# A Nanobody on a c-Type Cytochrome: Worked Problems in Interface Design

An aspartate sits between the two cysteines of a haem-attachment motif, the signature of c-type cytochromes. It offers a binder a negative charge in the middle of a mixed surface of helices, strands and loops. The target here is a c-type cytochrome from Sporocytophaga, and the binder is a nanobody, a single antibody domain that makes contact mainly through three loops: CDR1, CDR2 and CDR3. Both chains are numbered sequentially from their first residue.

Target sequence: MNSKVVTVCLISIFLYNCNQIQKEAKDKVNISNDSLLKRGEYLVTIMACADCHSPKMKTDQGFVPDPDLTLSGHPSHKQLKDIDTSLTRTWAIFSEEGTASAGPWGVSYAANITSDPTGIGEWTQEQFNRAMKQGKYKGIEKARTLQPPMPWPSFAVLRDEDLKAIFTFLKSTKPIRNVPPDSKPRKDMNH

Starting binder sequence: QVQLVESGGGLVQAGGSLRLSCAASGRTDGIKLMGWFRQAPGKERDIVAAIIIPSGSPYYADSVKGRFTISRDNAKNTVYLQMNSLKPEDTAVYYCNALVSNGGFPFSSDSWGQGTQVTVSS

The two are predicted to dock like this:
């Protein structure tokens, strides 16, 4: 039997097994990412992120989420005006669609949390974790604290695996370009 | 208001299967999620499975992953829970749940069915 023929057959068998191992590794990664996306979507849904971060459409049955604007934050052109500074001393008020609010703290506009660069698209996991666990504006280490009604103190106890799942899902969203109006302290809420 | 009607509960031997269904009616256009919870006697109500509306993404509790499958009808108002390889510890009242967007405060609320008994004998 020719030794060169045997050598070629063994090399071909080895290369075939190598390709099979690469396929299996890729499939395992895709399955893991799909599980993480599903967990993230579930968490984002039950945490009610869309209640404050998603613009709404008016219907004859009331307001419902606008599927074209999901998680895109308060619309840039809809800054609240003429906020009652006397009423808001002791009451919190919300816009009809829930993306803007005013109260004893001032005025808050829900952020864009889509995958767009104007949202969280250029954030790192570390920035996201800092925003959720420490309440840092845009996840910046020395930034101001997020204003009410963003309930970051309740989210500070989220496990790192769940924060990863939430962030992975948010990074998978449809990118929607929107820069909400600046949130303001009480002294500036009508400026 | 959303109304939920469950069906398909019953008595089954360990290793058997059951299929639960839940039909939603009323103001269904705001439904964000439909799911199944269960409550055994003396225990708290626990998540079993959920399906996100409109994406159709399923979620499962670890205790049922691989055994139970949640799905929905293309008509989008009925969800099913296929329960395979049933164990005595799956014995509970199973409740259908819908998480619904409101038009104002509160922005979201739950609707619940009356529950259906599932009993798994050893």
């Amino acid at each position: 039997m020719n030794s060169k023929v045997v050598t070629v057959c063994l090399i071909s068998i080895f290369l075939y097994n190598c390709n099979q191992i690469q396929k299996e590794a890729k499939d395992k990664v895709n399955i893991s990412n799909d599980s993480l996306l599903k967990r993230g979507e579930y968490l984002v849904t039950i945490m009610a992120c869309a209640d404050c971060h998603s613009p709404k459409m008016k219907t004859d049955q009331g307001f419902v989420p606008d599927p074209d604007l999901t998680l895109s934050g308060h619309p840039s052109h809809k800054q609240l005006k003429d906020i009652d500074t006397s009423l808001t001393r002791t009451w919190a008020i919300f816009s009809e669609e829930g993306t803007a609010s005013a109260g004893p703290w001032g005025v808050s506009y829900a952020a864009n949390i889509t995958s767009d660069p104007t949202g969280i698209g250029e954030w790192t996991q570390e920035q996201f974790n800092r925003a959720m666990k420490q309440g840092k504006y845009k996840g910046i280490e020395k930034a101001r604290t997020l204003q009410p009604p963003m309930p970051w103190p309740s989210f500070a106890v989220l496990r790192d695996e769940d924060l990863k799942a939430i962030f992975t899902f948010l990074k998978s969203t449809k990118p929607i370009r929107n820069v909400p109006p600046d949130s303001k302290p009480r002294k500036d809420m009508n400026h | 208001q959303v109304q939920l009607v469950e069906s398909g509960g019953g008595l089954v031997q360990a290793g058997g299967s059951l299929r639960l269904s839940c039909a939603a009616s009323g103001r269904t256009d705001g439904i964000k999620l439909m799911g199944w919870f269960r409550q055994a006697p003396g225990k708290e109500r626990d998540i079993v499975a959920a399906i996100i509306i409109p994406s159709g993404s399923p979620y499962y509790a670890d205790s049922v992953k691989g055994r139970f499958t949640i799905s929905r009808d293309n008509a989008k108002n009925t969800v099913y829970l296929q329960m395979n390889s049933l164990k005595p510890e799956d014995t509970a009242v199973y409740y259908c749940n819908a998480l619904v967007s409101n038009g104002g405060f509160p922005f979201s609320s739950d609707s619940w069915g009356q529950g259906t008994q599932v009993t798994v004998s050893s």

The aspartate is target D51. In the starting complex, binder K32 (CDR1) forms a salt bridge with it and binder S108 (CDR3) hydrogen-bonds to it. Around this center, binder R27 reaches target Q61, while L33 and L99 pack on target T45. In CDR2, S55 and S57 hydrogen-bond to target E41, and Y59 lies against target R39 and Y42.

The structures and the changes in binding described here are all computed by a model; none has been measured.

Each problem applies one or more edits to the reference, the best design so far. A mutant that is predicted to improve on the reference replaces it; otherwise the reference stays. Try to guess each outcome before reading the result.

## 1. S101→Y

The first reference is the starting design. Binder S101 is in CDR3, where its small side chain only grazes target P65. What happens when it becomes a large aromatic residue that can also hydrogen-bond?

Result: The mutant is predicted to bind more tightly, and it becomes the reference. Y101 now packs on target D51. Nearby, D29 gains packing on Q61 and P106 on G98, while F105 loses its contact with F94. A likely reason is size: tyrosine can cover surface that serine cannot reach.

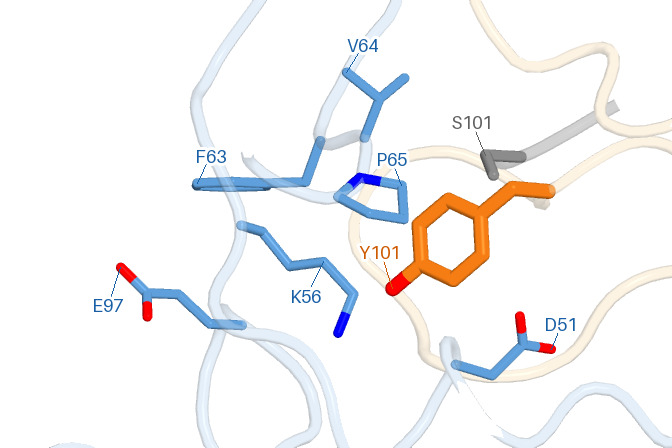
Close-up of S101→Y with target residues D51, K56, F63, V64, P65 and E97; the old side chain is gray, the new one orange and the target's residues blue. Here and below, any dashes link polar atoms that lie close in one sampled model; the description keeps to bonds found in a majority of the models.

## 2. G30→E + L33→V + S57→R

Three edits arrive together. In CDR1, G30 has only a marginal contact with target V64, and L33 packs on target Y42 and T45. In CDR2, S57 hydrogen-bonds to target E41. Can the interface absorb a new acid, a trimmed hydrophobic side chain and a new base at once?

Result: The three edits are expected to hurt binding badly, so the reference stays. The model finds no dependable placement for this mutant, which leaves no new contacts to interpret. Since the edits were made together, the loss cannot be pinned on any one of them.

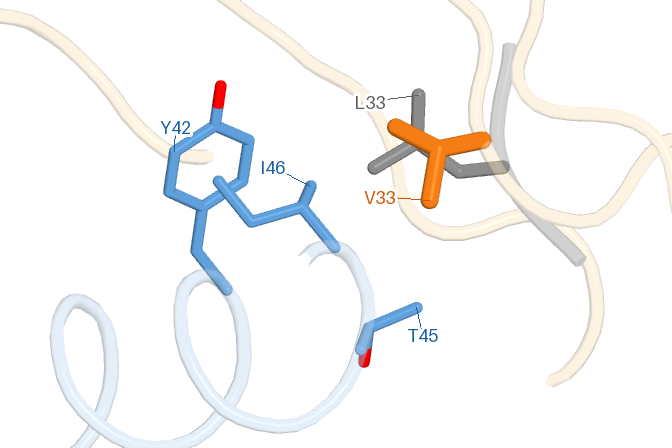
Close-up of L33→V with target residues Y42, T45 and I46.

## 3. F107→D

In the reference, binder F107 (CDR3) packs on target F94, with target D51 also close by. Does an acidic side chain suit this spot?

Result: Binding is predicted to be impaired, and the edit is not kept. D107 makes only slight contact with target D51. F105 picks up packing on C52 and F94, but P106 loses G98 and the backbone of S108 loses its hydrogen bond to D51. Placing one negative charge near another probably costs more than the new F105 contacts return.

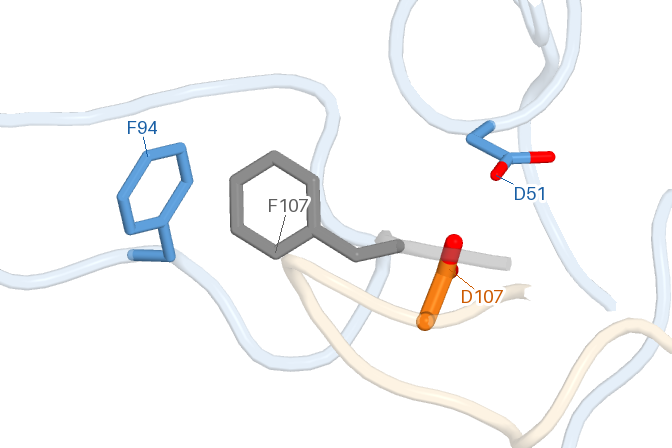
Close-up of F107→D with target residues D51 and F94.

## 4. F107→R

The same position is tested again from the same reference, where F107 still packs on target F94. What if the new side chain is long and positively charged?

Result: This edit is expected to help, and the mutant becomes the reference. R107 sits at the edge of target D51, in light contact, and P106 loses its packing on G98. The contact list alone does not show a clear gain. Charge offers a plausible explanation, since arginine is attracted to the aspartate that the previous edit would have repelled.

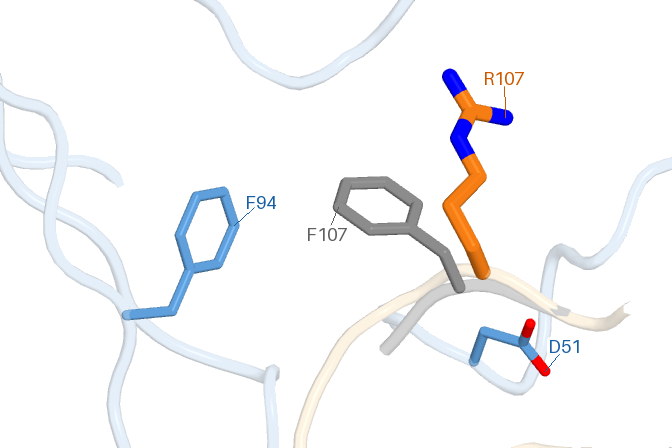
Close-up of F107→R with target residues D51 and F94.

## 5. P58→E

Binder P58 is in CDR2, at the rim of the interface, where it only brushes target K38. What does a negative charge do there?

Result: The mutant is predicted to improve binding and is carried forward. E58 touches K38 as lightly as the proline did, so the contacts do not account for the gain. Opposite charges attract even without close packing, which may be enough to favor glutamate beside a lysine.

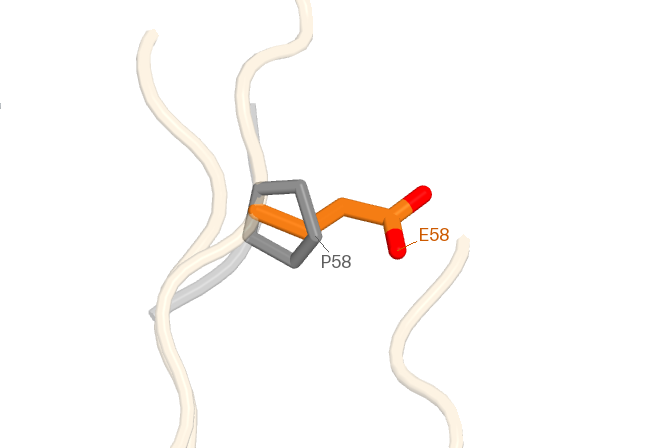
Close-up of P58→E, with no target residue close enough to be drawn.

## 6. R27→N

In CDR1, the side chain of binder R27 hydrogen-bonds to the backbone of target Q61. Can asparagine, shorter and uncharged but still polar, take its place?

Result: The mutant is predicted to bind more weakly, and the reference is unchanged. N27 still packs on Q61, but the hydrogen bond is gone, and so is one between binder D29 and target T59. Asparagine is probably too short to keep the arginine's reach.

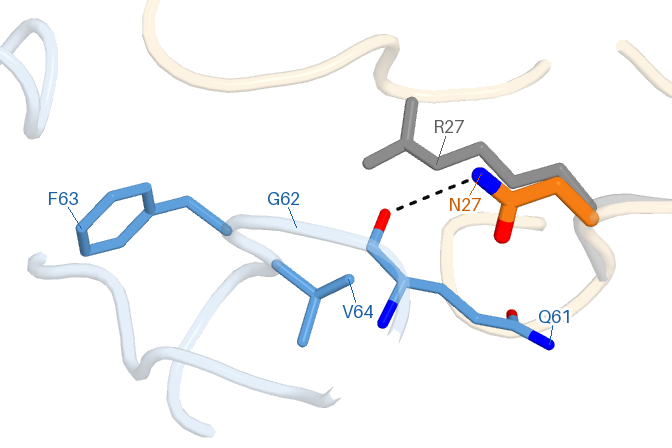
Close-up of R27→N with target residues Q61, G62, F63 and V64.

## 7. S57→T

Binder S57 (CDR2) hydrogen-bonds to target E41. Threonine keeps the hydroxyl and adds a methyl group. Does such a small addition matter?

Result: An improvement in binding is predicted, and T57 joins the reference. The hydrogen bond to E41 remains, and T57 now also packs on K38 and E41. Close by, I52 exchanges its packing on T45 for packing on Y42. The extra methyl group likely adds contact without giving up the polar one.

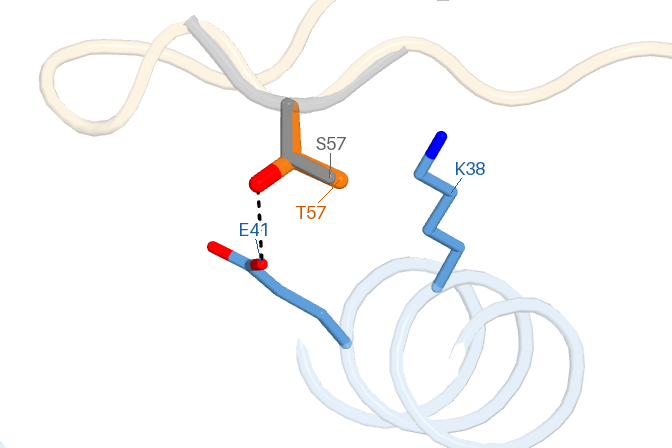
Close-up of S57→T with target residues K38 and E41, the old binder laid onto the new pose.

## 8. S55→E

Binder S55, also in CDR2, hydrogen-bonds to the same target residue, E41. What follows if serine gives way to glutamate?

Result: Binding is expected to suffer severely, and the edit is dropped. The model cannot settle on a reliable position for the mutant, so no new contacts can be described. Two glutamates facing each other would be expected to repel, which fits the size of the loss.

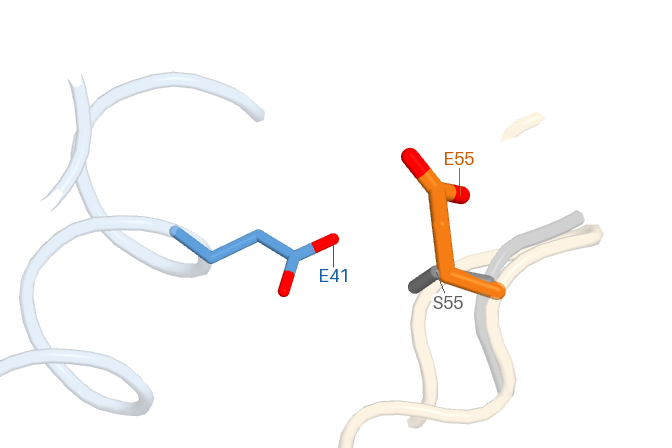
Close-up of S55→E with target residue E41, the variant laid onto the earlier design's pose.

## 9. D110→F

Binder D110 lies near the end of CDR3 and has no lasting contact with the target. Is a large hydrophobic ring any better here?

Result: Predicted binding is essentially unchanged, so the reference stays as it was. F110 reaches target I46 only faintly, and K32 loses its packing on T45. One small contact appears as another goes, which may be why the two roughly balance.

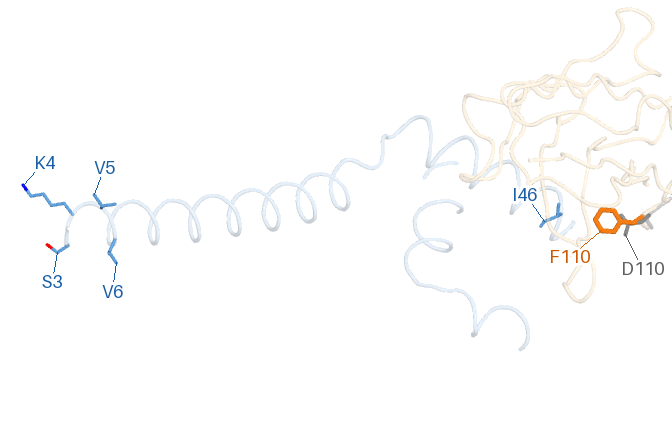
Close-up of D110→F with target residues S3, K4, V5, V6 and I46.

## 10. G103→P + P106→G + D110→F

Now D110→F returns with two more CDR3 edits. In the reference, none of G103, P106 and D110 holds a steady contact with the target. Does moving a proline from one part of the loop to another, alongside the phenylalanine, change the picture?

Result: The combination is predicted to improve binding, and all three edits enter the reference. The binder's pose shifts. P103 packs on target Q61, G62 and V64, F110 packs on I46, and G106 lies at the margin of D51. R27 now hydrogen-bonds to the side chain of Q61 instead of its backbone, and Y101 gains a hydrogen bond to the backbone of F63. D29 loses its bond to T59, and K32 its packing on T45. D110→F was neutral by itself in the earlier reference, so the gain seems to need the other edits, but their shares cannot be separated here.

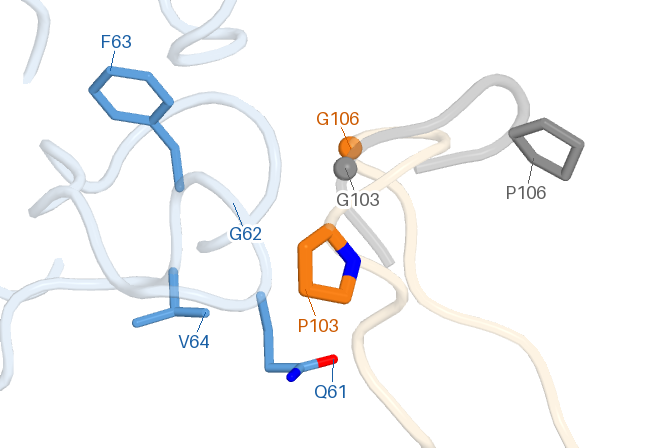
Close-up of G103→P and P106→G with target residues Q61, G62, F63 and V64.

## 11. Y59→R

Binder Y59 (CDR2) hydrogen-bonds to target R39 and packs on both R39 and Y42. How does arginine fare in its place?

Result: The mutant is predicted to bind far more weakly, and the reference holds. R59 keeps its packing on Y42 but loses R39 altogether. Although P103 gains F63, R27 loses its hydrogen bond to Q61, A50 its packing on Y42, and Y101 its hydrogen bond to F63. Like charges at binder position 59 and target R39 probably repel.

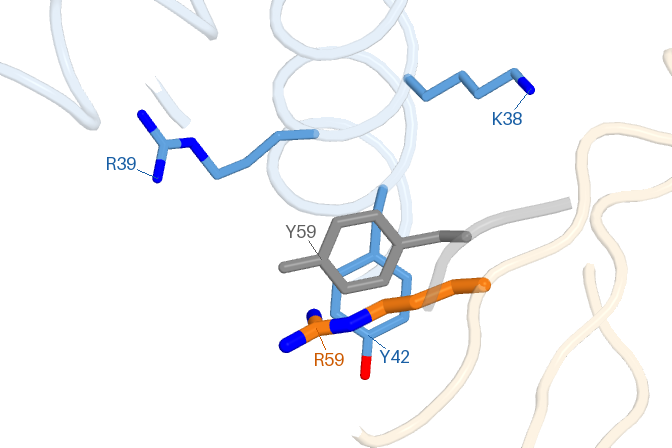
Close-up of Y59→R with target residues K38, R39 and Y42.

## 12. D29→Q + Y59→D + L99→P

This mutant has one edit in each CDR. D29 is barely in contact with target Q61, Y59 holds R39 and Y42 as before, and L99 packs on target T45. An acid at position 59 would at least have the opposite charge to R39. Is that enough?

Result: A severe loss of binding is predicted, and none of the edits is kept. No trustworthy pose emerges, so the contacts cannot show what failed. The mutant gives up both the aromatic ring at 59 and the leucine at 99, but the combination does not reveal which edit matters most.

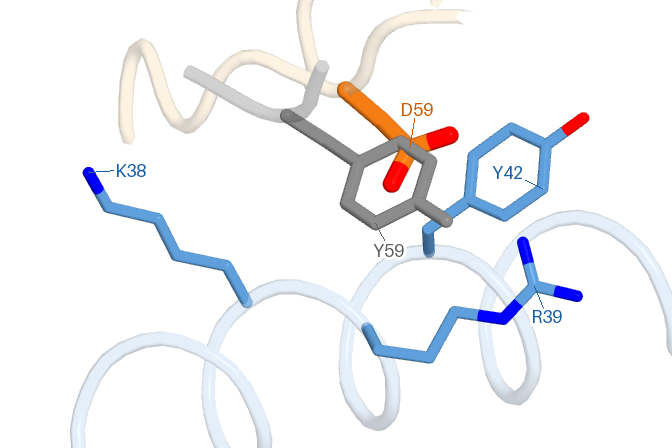
Close-up of Y59→D with target residues K38, R39 and Y42.

## 13. Y59→F + G106→D + S108→K

Phenylalanine keeps the ring of Y59 but not its hydroxyl. G106 lies at the margin of target D51, and S108 hydrogen-bonds to D51 through both backbone and side chain. Can the interface take these three edits together?

Result: The mutant is expected to bind much more weakly, and the reference remains. F59 still packs on R39 and Y42, without the hydrogen bond to R39. D106 and K108 have no steady target contact, and the pose shifts. D29 gains T59 and Q61, and L99 gains I46, while R27, Y101 and P103 each lose a contact. Losing the S108 bonds to D51 may be part of the cause, but the edits cannot be ranked.

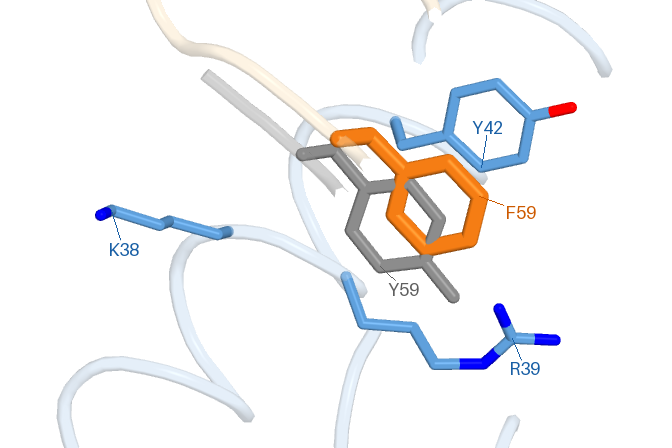
Close-up of Y59→F with target residues K38, R39 and Y42.

## 14. P103→N

In the reference, binder P103 (CDR3) packs on target Q61, G62 and V64. What does a polar asparagine do at this position?

Result: The edit is predicted to impair binding and is not adopted. N103 keeps only a trace of contact with Q61. R27 also loses its hydrogen bond to Q61, and Y101 its hydrogen bond to the backbone of F63. Asparagine's polar side chain is probably a poorer match for this packing surface.

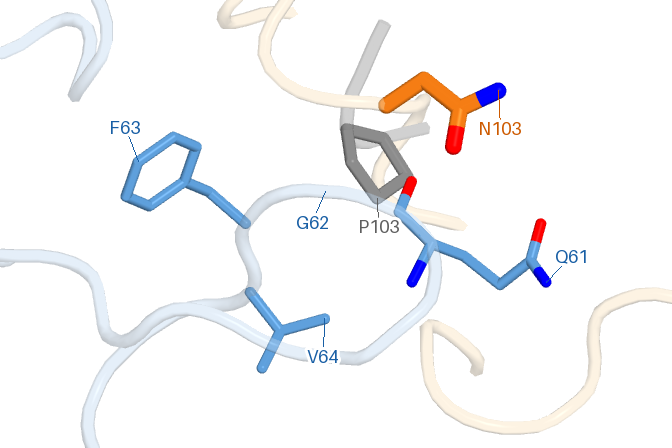
Close-up of P103→N with target residues Q61, G62, F63 and V64.

## 15. D29→S + Y59→W + R107→L

D29 is at the fringe of target Q61, Y59 bonds to R39 and packs on R39 and Y42, and R107 packs on target F94. Does a larger ring at 59 make up for removing two charges elsewhere?

Result: Binding is predicted to weaken, so the reference is kept. W59 packs on K38, R39 and Y42, a wider spread than tyrosine had, but without the hydrogen bond to R39. S29 has no steady contact, and L107 only skims D51. The lost charge at 107 could contribute, though the trio does not isolate it.

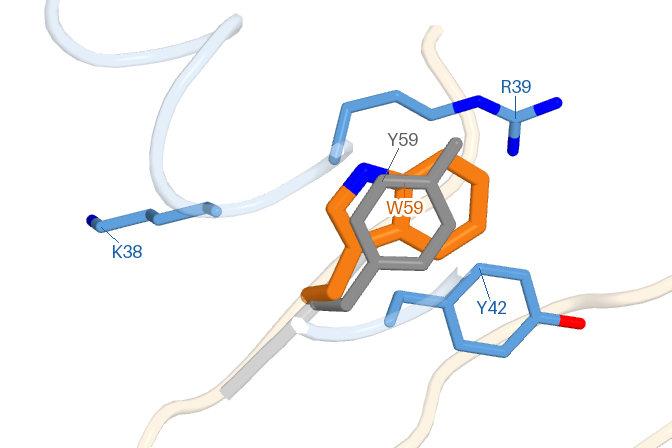
Close-up of Y59→W with target residues K38, R39 and Y42.

## 16. S55→R

Binder S55 still hydrogen-bonds to target E41. Glutamate was tried here earlier; what about the opposite charge?

Result: The model expects no real change, and the reference stays. R55 packs on E41 and forms a salt bridge with it, replacing serine's hydrogen bond. One favorable polar contact has probably been traded for another of similar worth.

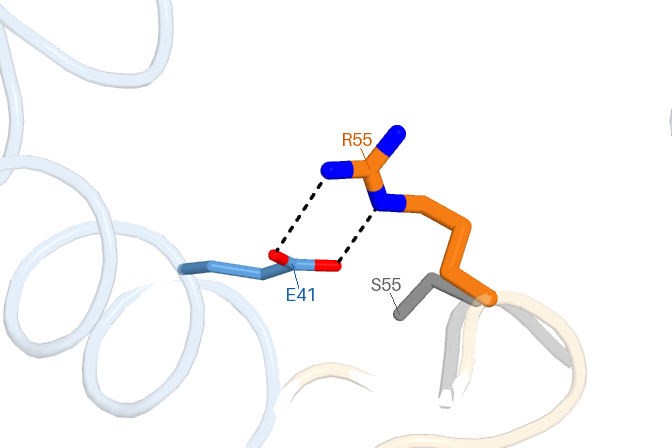
Close-up of S55→R with target residue E41.

## 17. S108→F

Binder S108 hydrogen-bonds to target D51 through both its backbone and its side chain. Can an aromatic ring do the job instead?

Result: Binding is predicted to be far weaker, and the edit is rejected. F108 packs on D51 but makes neither hydrogen bond. K32 also loses its salt bridge with D51, and Y101 its packing there. A bulky, nonpolar side chain is a poor partner for a charged aspartate, and it seems to disturb its neighbors too.

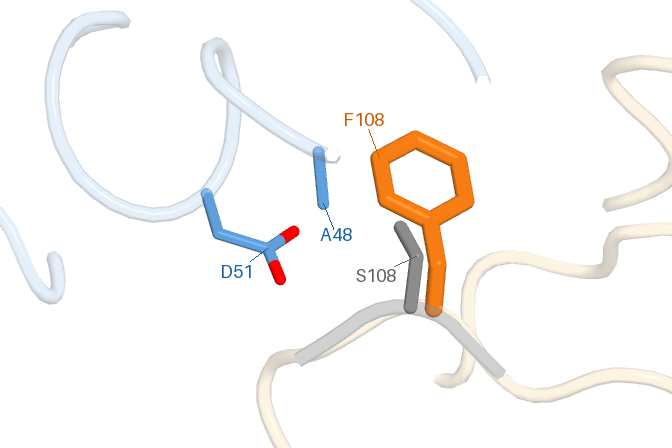
Close-up of S108→F with target residues A48 and D51.

## The best design

The best design is the mutant from problem 10, which carries S101→Y, F107→R, P58→E, S57→T, G103→P, P106→G and D110→F. It is predicted to bind far more tightly than the starting design.

Final binder sequence: QVQLVESGGGLVQAGGSLRLSCAASGRTDGIKLMGWFRQAPGKERDIVAAIIIPSGTEYYADSVKGRFTISRDNAKNTVYLQMNSLKPEDTAVYYCNALVYNPGFGRSSFSWGQGTQVTVSS

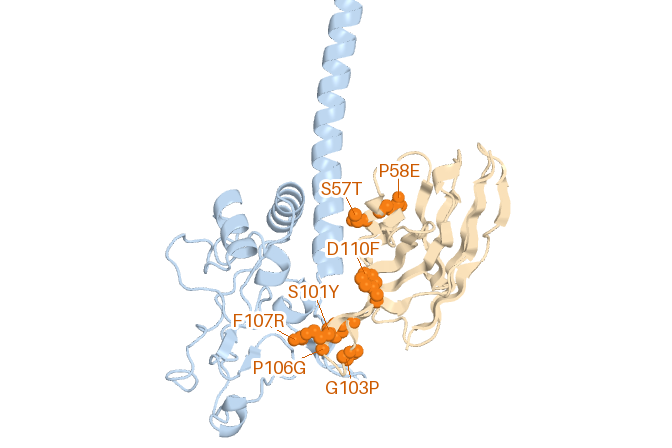
The whole final complex, target pale blue and binder pale orange, with the side chains that differ from the start shown as orange spheres.

## What this target wants from a binder

The predictions favor treating target D51 as the anchor. It is served by K32 through a salt bridge and by S108 through hydrogen bonds, with Y101 packing alongside. Position 108 should stay small and polar, since phenylalanine there is predicted to be very costly. At 107, arginine is favored over phenylalanine, and aspartate is disfavored.

Target E41 and K38 call for complementary polarity from CDR2. Threonine suits position 57, and glutamate suits 58. Position 55 accepts serine or arginine about equally, but not glutamate.

At target R39 and Y42, tyrosine at 59 is the best choice seen, and arginine should be avoided. Aspartate, phenylalanine and tryptophan appeared there only in mutants with other edits, so their own effects remain open. L33 and L99 cover Y42 and T45 with hydrophobic contact; edits to them also came only in combinations.

Near target Q61 to V64, the predictions favor a long arginine at 27 and a proline at 103, with asparagine worse at either position. Phenylalanine at 110 can add contact with I46, but it shows no benefit by itself.

Overall, the advice is to match charges, keep the hydrogen bonds to D51 and E41, and add bulk where it gains contact without displacing them.